The target is Bifunctional protein GAL10 from Elsinoe.

Target sequence: MSVENHTINNPKTATWGLQITEADYSKMKGAFEAEDMDQKWEVVTESLSGGQLVVHINRSWTKEDFYILTVAAAKNNEKAVIEKITWENKPNFDTSEEDGKNEAAGLARGLLGCDLEGHPGGWKPSKK

Starting antibody Fv, with heavy (HC) and light (LC) chains each numbered sequentially: VH: QVQLQESGPGLVKPSQTLSLTCSFSGFSLSAEGYAAGWIRQPSGKGLEWLAYILYDDNKLYNPSLKSRLTISKDTSKNQVSLKITSVTAADTAVYFCARAKDNGIAYWGQGTLVTVSS VL: DIQMTQSTSSLSASVGDRVTITCRASQMILYFLAWYQQKPGKAVKLLIYYARSLQSGVPSRFSGSGSGTDYTLTISSLQQEDFATYFCQQDNDKYDTFGQGTKLEIK

Predicted starting complex, target first:
């Protein structure tokens, strides 16, 4: 599947370098199958060669991407890594790199059940 | 410029069907990614979402009211309609039509009061 | 169903005050929260969407914050025209739900 068919309207891009667990990587890889057509969010993941993932977090009505994560698989005793984030720079509000990362982390935690323990910001589920 | 105008009966007797129509201008009901719908507000109370009809004719209903609600659109007239069956005094409210994306309701009508009374 | 709670039904303030209105969701809503202003005889006005994004034409004294289940609307310096009822609304899932409203009144 071509990444060019899923783009962000007003993109900002940053490196992330966030090391993630194999459990988090697996949740990101499987996300495309969890979609509910009546929900307002969906996650579509493209699996590329070498275990690279392109994770699209989009709104289900418009299919507009709000976050795109580029993820490298674990190899040679190195953990999987979210290498890059692209996020929507929302109209009338300049979304900082920190905010973009925090928002994407919160969504990955909420939608996919990811932990992302190496990223301190963003929404996190209650420990109860 | 998007404009929305509600039209309704004003007064409806209990047990009857309430019918509402919203006319749109400056907006096609077929515009991709958009929904048209209805929200109501009883006097002195909060807002309650009722229904959306999406550009592709998919319909969403408030689950507590779903058995009584029917939403439809007429793209040739650029109108959206709502029917509420078996009305009671609890259905007395100001009814707003709305145009939404999956990211907020930017356009609201002025509202039309419907009173359910004997 | 996600329930939205605005625990304060009314709030008194003076022109120039900083005002904060709170909203709590019964479950996580992933930043998809909107704030609306309603005045008698006027159309409902969208202020904030996506928890923090300011709608076009809304004064910069309005701001939104929060994440997960807890969200706030702040008016940094209250103006005469800001006395109104404010509603939060989640649009994270397919069923839109609104808070009960907070009426902002002149002290």
């Amino acid at each position: 599947m071509s990444v060019e068919n899923h783009t962000i309207n007003n993109p900002k891009t940053a490196t992330w370098g966030l090391q993630i667990t194999e459990a988090d990587y697996s949740k990101m890889k499987g996300a495309f199958e969890a979609e509910d057509m009546d929900q307002k969010w969906e996650v579509v993941t493209e699996s590329l060669s070498g275990g690279q993932l392109v994770v699209h977090i989009n709104r289900s009505w418009t299919k507009e991407d709000f976050y795109i994560l580029t993820v490298a698989a674990a190899k040679n005793n190195e953990k999987a890594v979210i290498e890059k984030i692209t996020w929507e720079n929302k109209p009338n509000f300049d979304t900082s790199e920190e905010d973009g990362k925090n928002e994407a982390a919160g969504l990955a935690r909420g939608l996919l059940g990811c932990d992302l323990e190496g990223h301190p910001g963003g929404w996190k589920p209650s420990k109860k | 410029q998007v404009q929305l105008q509600e039209s309704g009966p004003g007064l409806v007797k209990p047990s009857q069907t309430l019918s509402l129509t919203c006319s749109f201008s400056g907006f096609s009901l077929s515009a991709e990614g958009y929904a048209a719908g209805w929200i109501r507000q009883p006097s002195g109370k909060g807002l309650e979402w009722l229904a959306y009809i999406l550009y592709d004719d998919n319909k969403l209903y408030n689950p507590s009211l779903k058995s009584r609600l029917t939403i439809s659109k007429d793209t040739s007239k650029n109108q959206v309609s709502l029917k509420i069956t078996s009305v009671t005094a609890a259905d007395t409210a100001v009814y707003f039509c709305a145009r939404a994306k999956d990211n907020g309701i930017a356009y609201w009508g002025q509202g039309t009061l419907v009173t359910v009374s004997s | 169903d996600i329930q939205m709670t605005q625990s304060t039904s009314s709030l008194s303030a003076s022109v120039g005050d900083r005002v904060t209105i709170t909203c709590r969701a019964s479950q996580m809503i992933l930043y998809f929260l909107a704030w609306y202003q309603q005045k008698p005889g006027k159309a409902v006005k969208l202020l904030i969407y996506y928890a923090r994004s300011l709608q076009s034409g809304v004064p910069s004294r309005f701001s939104g914050s929060g994440s997960g289940t807890d969200y706030t609307l702040t008016i940094s310096s209250l103006q005469q025209e800001d006395f109104a009822t404010y509603f939060c609304q989640q649009d994270n899932d397919k069923y839109d739900t609104f808070g009960q409203g907070t009426k902002l009144e002149i002290k």

All structures and binding effects described here are computed, not measured.

## Round 1

Problem: What does HC D102P, together with LC L54S, do to the starting design?

Solution: The pair ranks worse, so the start remains the parent. In CDR-H3, proline keeps the backbone hydrogen bond to target R59 but loses the aspartate's salt bridge to it. LC S54 gains a backbone hydrogen bond to target N92. The lost charge pairing may be the cost, though neither substitution is tested alone.

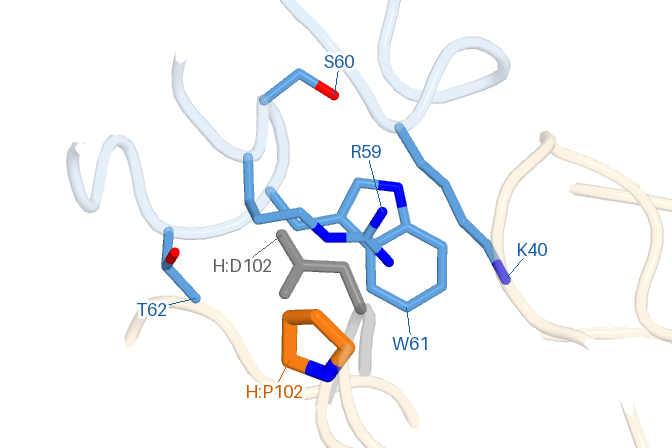
HC D102P, with the old side chain gray, the new one orange, and target K40, R59, S60, W61 and T62 blue. The close-ups each come from a single predicted structure, whose polar contacts are dashed; the discussion ignores those that don't recur across predictions.

## Round 2

Problem: Does adding a hydroxyl in CDR-H3 with HC A100S matter?

Solution: It is predicted to be harmless but no help, and the parent stays. Alanine only grazes target W61, and serine finds no lasting partner. The binder shifts, gaining some contacts and losing others.

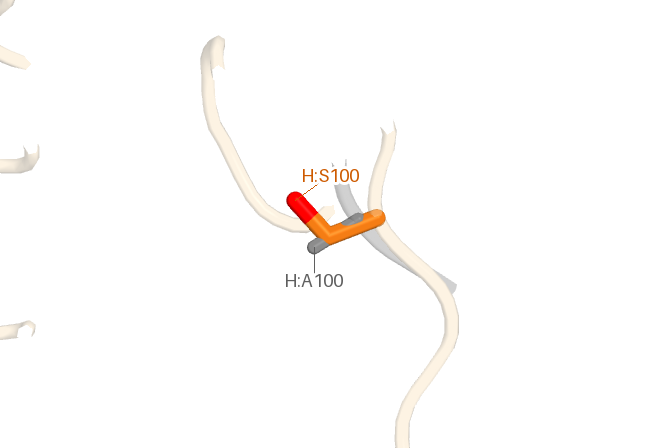
HC A100S, with no target residue near enough to draw.

## Round 3

Problem: How does HC L54M fare alongside LC Y50V?

Solution: The ranking is about the same, and neither is kept. In CDR-H2, methionine still touches target W61 and also reaches target M37. In CDR-L2, the short valine gives up the tyrosine's packing against target F66 and K90. The gain and loss may offset each other.

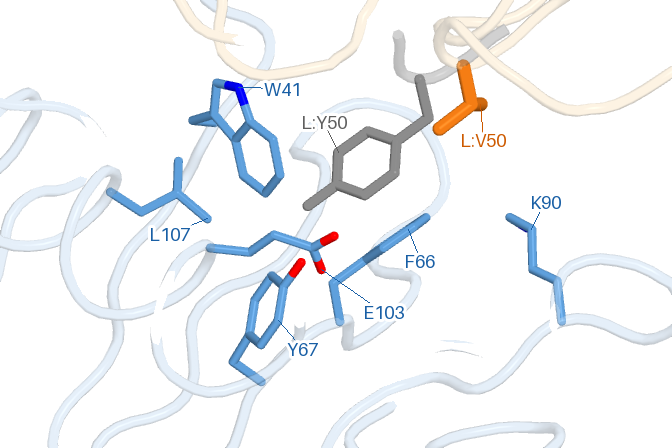
LC Y50V near target F66, Y67 and K90.

## Round 4

Problem: What follows from LC L30M/R52H, in CDR-L1 and CDR-L2?

Solution: The modelled interaction hardly changes, so the parent stands. Methionine, like leucine, lies against target L107 and G110, while trading target L111 for W41 and G106. Histidine stays on target F93 but loses the arginine's salt bridges to target D99 and E103, suggesting that these are dispensable.

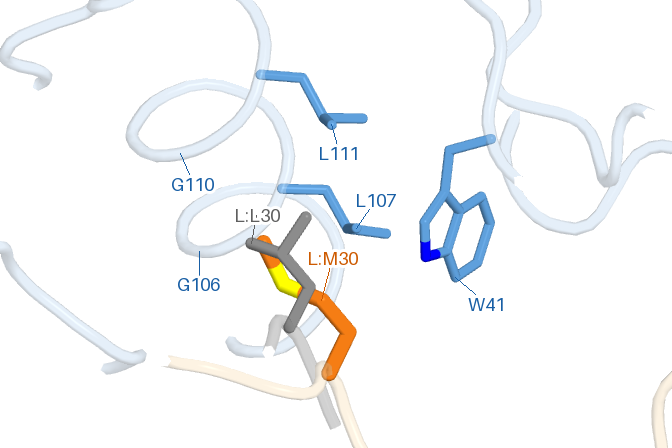
LC L30M among target W41, G106, L107, G110 and L111.

## Round 5

Problem: What is the effect of HC K101T with LC L30I?

Solution: The modelled interaction gets stronger, and both enter the parent. Threonine gives up the lysine's salt bridge to target E64 and only brushes target W61. Isoleucine rests on the target helix at E103 and L107. The binder shifts, bringing HC N58 and L60 against target M37 and D38, while LC R52 loses its salt bridges. The new seating may explain the gain, but neither substitution can be credited alone.

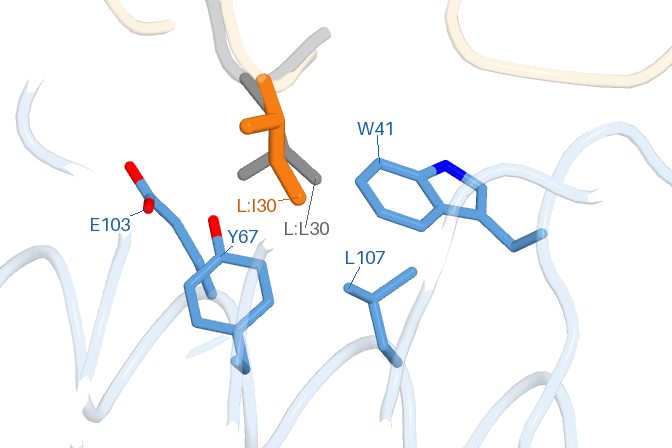
LC L30I near target W41, Y67, E103 and L107, with the old binder laid onto the new pose.

## Round 6

Problem: HC D102L puts a hydrophobic side chain in CDR-H3. How does it rank?

Solution: It ranks far worse and is dropped. Leucine touches target R59, T62 and F66, but cannot reproduce the aspartate's salt bridge to R59 or its hydrogen bond to T62. Packing seems a poor replacement for these polar contacts, even though LC D91 now pairs with the target arginine.

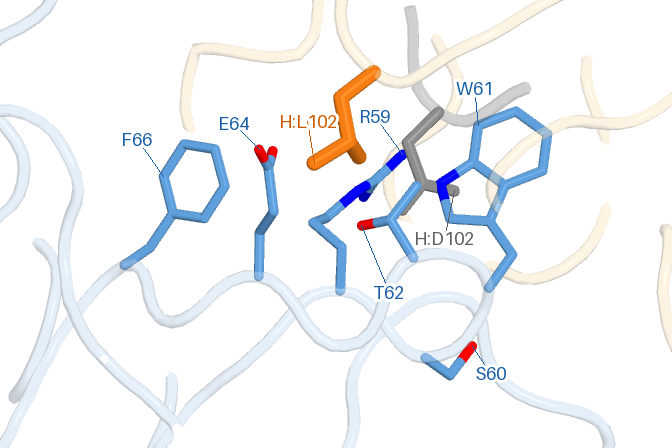
HC D102L beside target R59, W61, T62 and F66.

## Round 7

Problem: What happens when LC D91N turns an acid in CDR-L3 into an amide?

Solution: The modelled interaction gets much stronger, making this the parent. Both residues form a backbone hydrogen bond to target R59, and no new contact appears, so the contacts do not explain the gain. One possibility is that a small neutral side chain costs less to shield from water than a charged one.

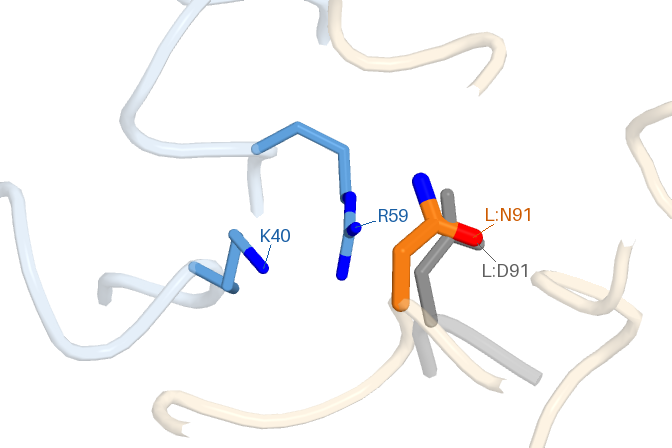
LC D91N beside target K40 and R59.

## Round 8

Problem: How does the same position respond to LC N91W?

Solution: Tryptophan is predicted to be very harmful, so asparagine stays. The backbone bond to target R59 survives, and the ring adds contact with target W61. However, LC D93 loses its backbone bond to target K40, and HC D102 now sits near the like charge of target E64. The bulk probably disturbs its neighbours.

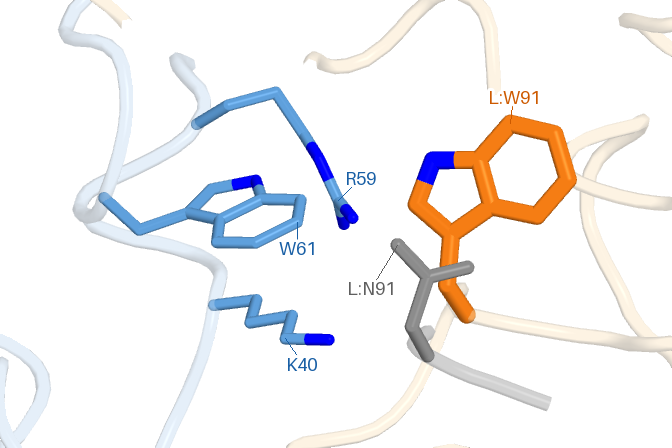
LC N91W with target K40, R59 and W61.

## Round 9

Problem: With LC N91 in the parent, what does HC D102L do?

Solution: Again it ranks far worse and is discarded. Leucine lies against target K40, R59 and W61, but the salt bridge to R59 is gone. The same outcome in two parents suggests that the carboxylate matters more than extra packing.

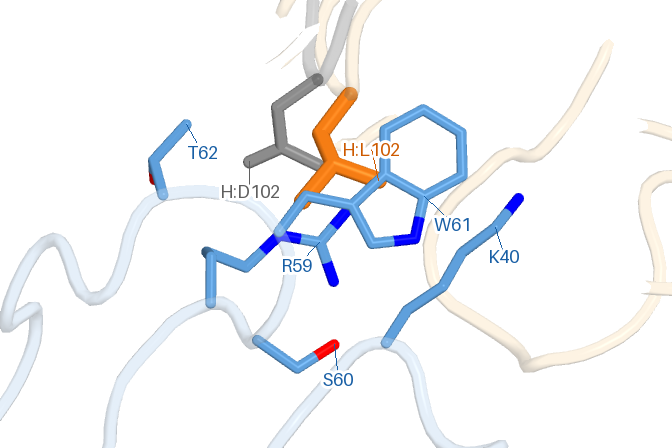
HC D102L among target K40, R59, S60, W61 and T62.

## Round 10

Problem: Where does HC D102Q, combined with LC R52F, rank?

Solution: Far below the parent, which is retained. Glutamine forms hydrogen bonds with target K40, R59, S60 and W61, but has no charge to pair with R59. Phenylalanine keeps the contact with target F93 and adds target N92. Loss of the aspartate is the likelier cause, given the leucine results, though this round cannot separate the two.

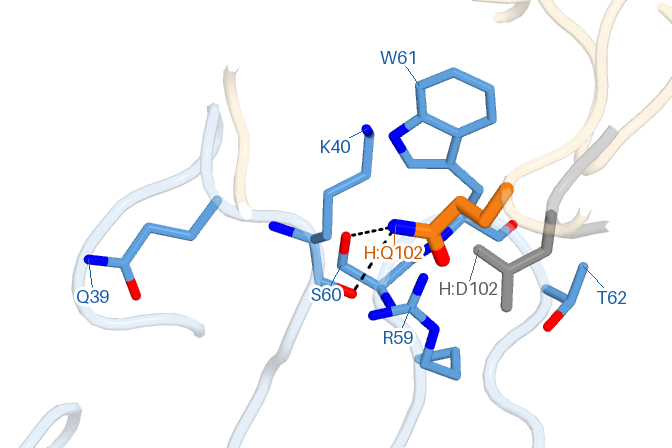
HC D102Q near target K40, R59, S60 and W61.

## Round 11

Problem: LC Y31R/K94E alters charges in CDR-L1 and CDR-L3. What results?

Solution: The pair is predicted to be roughly neutral and is not carried forward. Arginine stays on target F93 and replaces the tyrosine's hydrogen bond to target E103 with a salt bridge. Glutamate puts a like charge beside target D38, where lysine had a salt bridge. These effects may cancel.

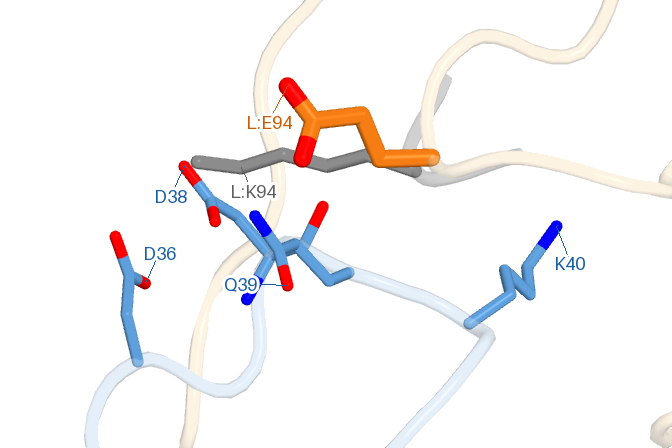
LC K94E beside target D36, D38, Q39 and K40.

## Round 12

Problem: What does an aromatic ring in CDR-L3, from LC N92F, do?

Solution: It is predicted to be helpful and joins the parent. Phenylalanine preserves the asparagine's backbone hydrogen bonds to target W41 and R59, and its ring settles against target W41 and L107. Covering this hydrophobic patch plausibly supplies the gain.

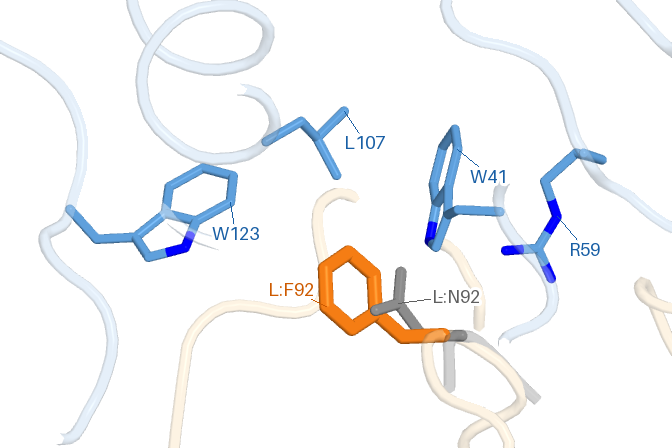
LC N92F with target W41, R59, L107 and W123.

## Round 13

Problem: Does giving that ring a hydroxyl, with LC F92Y, make a difference?

Solution: The ranking barely moves, and phenylalanine stays. Tyrosine makes the same backbone bonds and covers the same target residues, W41 and L107, so the ring appears to be what counts.

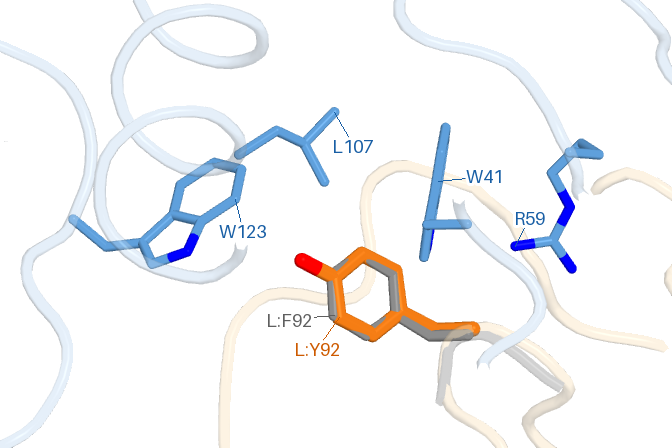
LC F92Y with target W41, R59, L107 and W123.

## Round 14

Problem: HC T101V swaps a hydroxyl for a methyl group. How does it compare?

Solution: The modelled interaction is about as strong as before, and threonine is kept. These similarly shaped side chains both rest against target T62, which suggests that the hydroxyl contributes little.

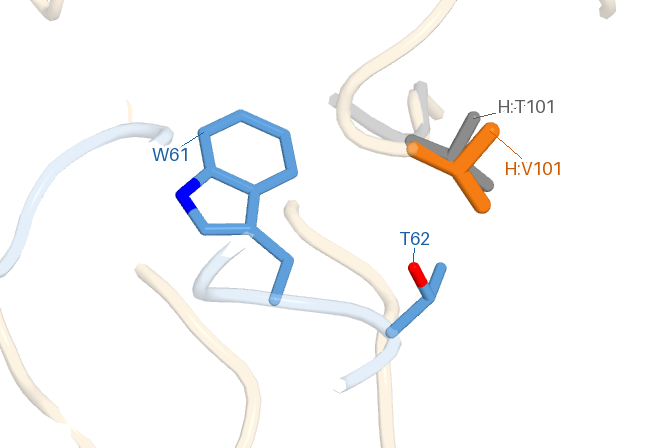
HC T101V beside target W61 and T62.

## The resulting design

The best design is the parent from round 12, carrying HC K101T and LC L30I/D91N/N92F. It ranks far better than the start, and its interface is predicted with confidence.

Its sequence: VH: QVQLQESGPGLVKPSQTLSLTCSFSGFSLSAEGYAAGWIRQPSGKGLEWLAYILYDDNKLYNPSLKSRLTISKDTSKNQVSLKITSVTAADTAVYFCARATDNGIAYWGQGTLVTVSS VL: DIQMTQSTSSLSASVGDRVTITCRASQMIIYFLAWYQQKPGKAVKLLIYYARSLQSGVPSRFSGSGSGTDYTLTISSLQQEDFATYFCQQNFDKYDTFGQGTKLEIK

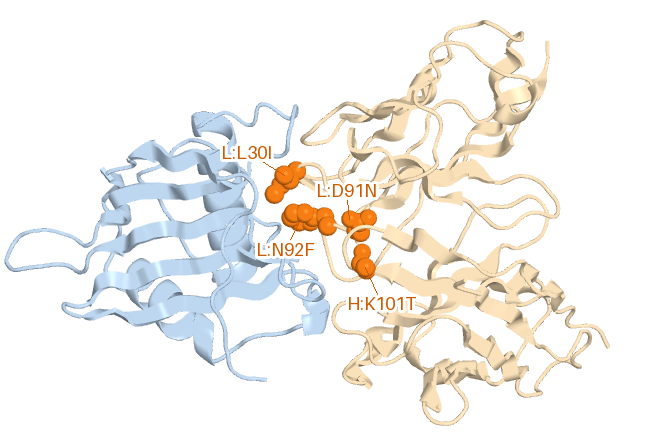
The whole final complex, with the target pale blue, the binder pale orange and the side chains that differ from the start as orange spheres.

## What the target wants

The predictions favor a binder that surrounds the target loop at W61 and the strand residues R59 and W41. HC A35, Y52 and L54 offer nonpolar surfaces to target W61. Aspartate is preferred at HC 102, since every variant replacing it ranks worse. It forms a salt bridge with target R59 in earlier parents, although the final model shows packing and hydrogen bonds along target R59, W61 and T62 instead. At HC 101, threonine and valine rank alike.

In CDR-L3, the predictions favor a small neutral amide at LC 91 and an aromatic ring at LC 92, over target W41 and L107, with both backbones bonded to target R59. Around this core, LC I30 meets the target helix at E103 and L107, the rings of LC Y31, F32 and Y50 gather at target F66, and LC D96 pairs with target K40.

The changes to avoid are removing the acid at HC 102 and placing aspartate or a bulky tryptophan at LC 91. Added contacts alone are a poor guide, as several variants gain them and still rank far worse.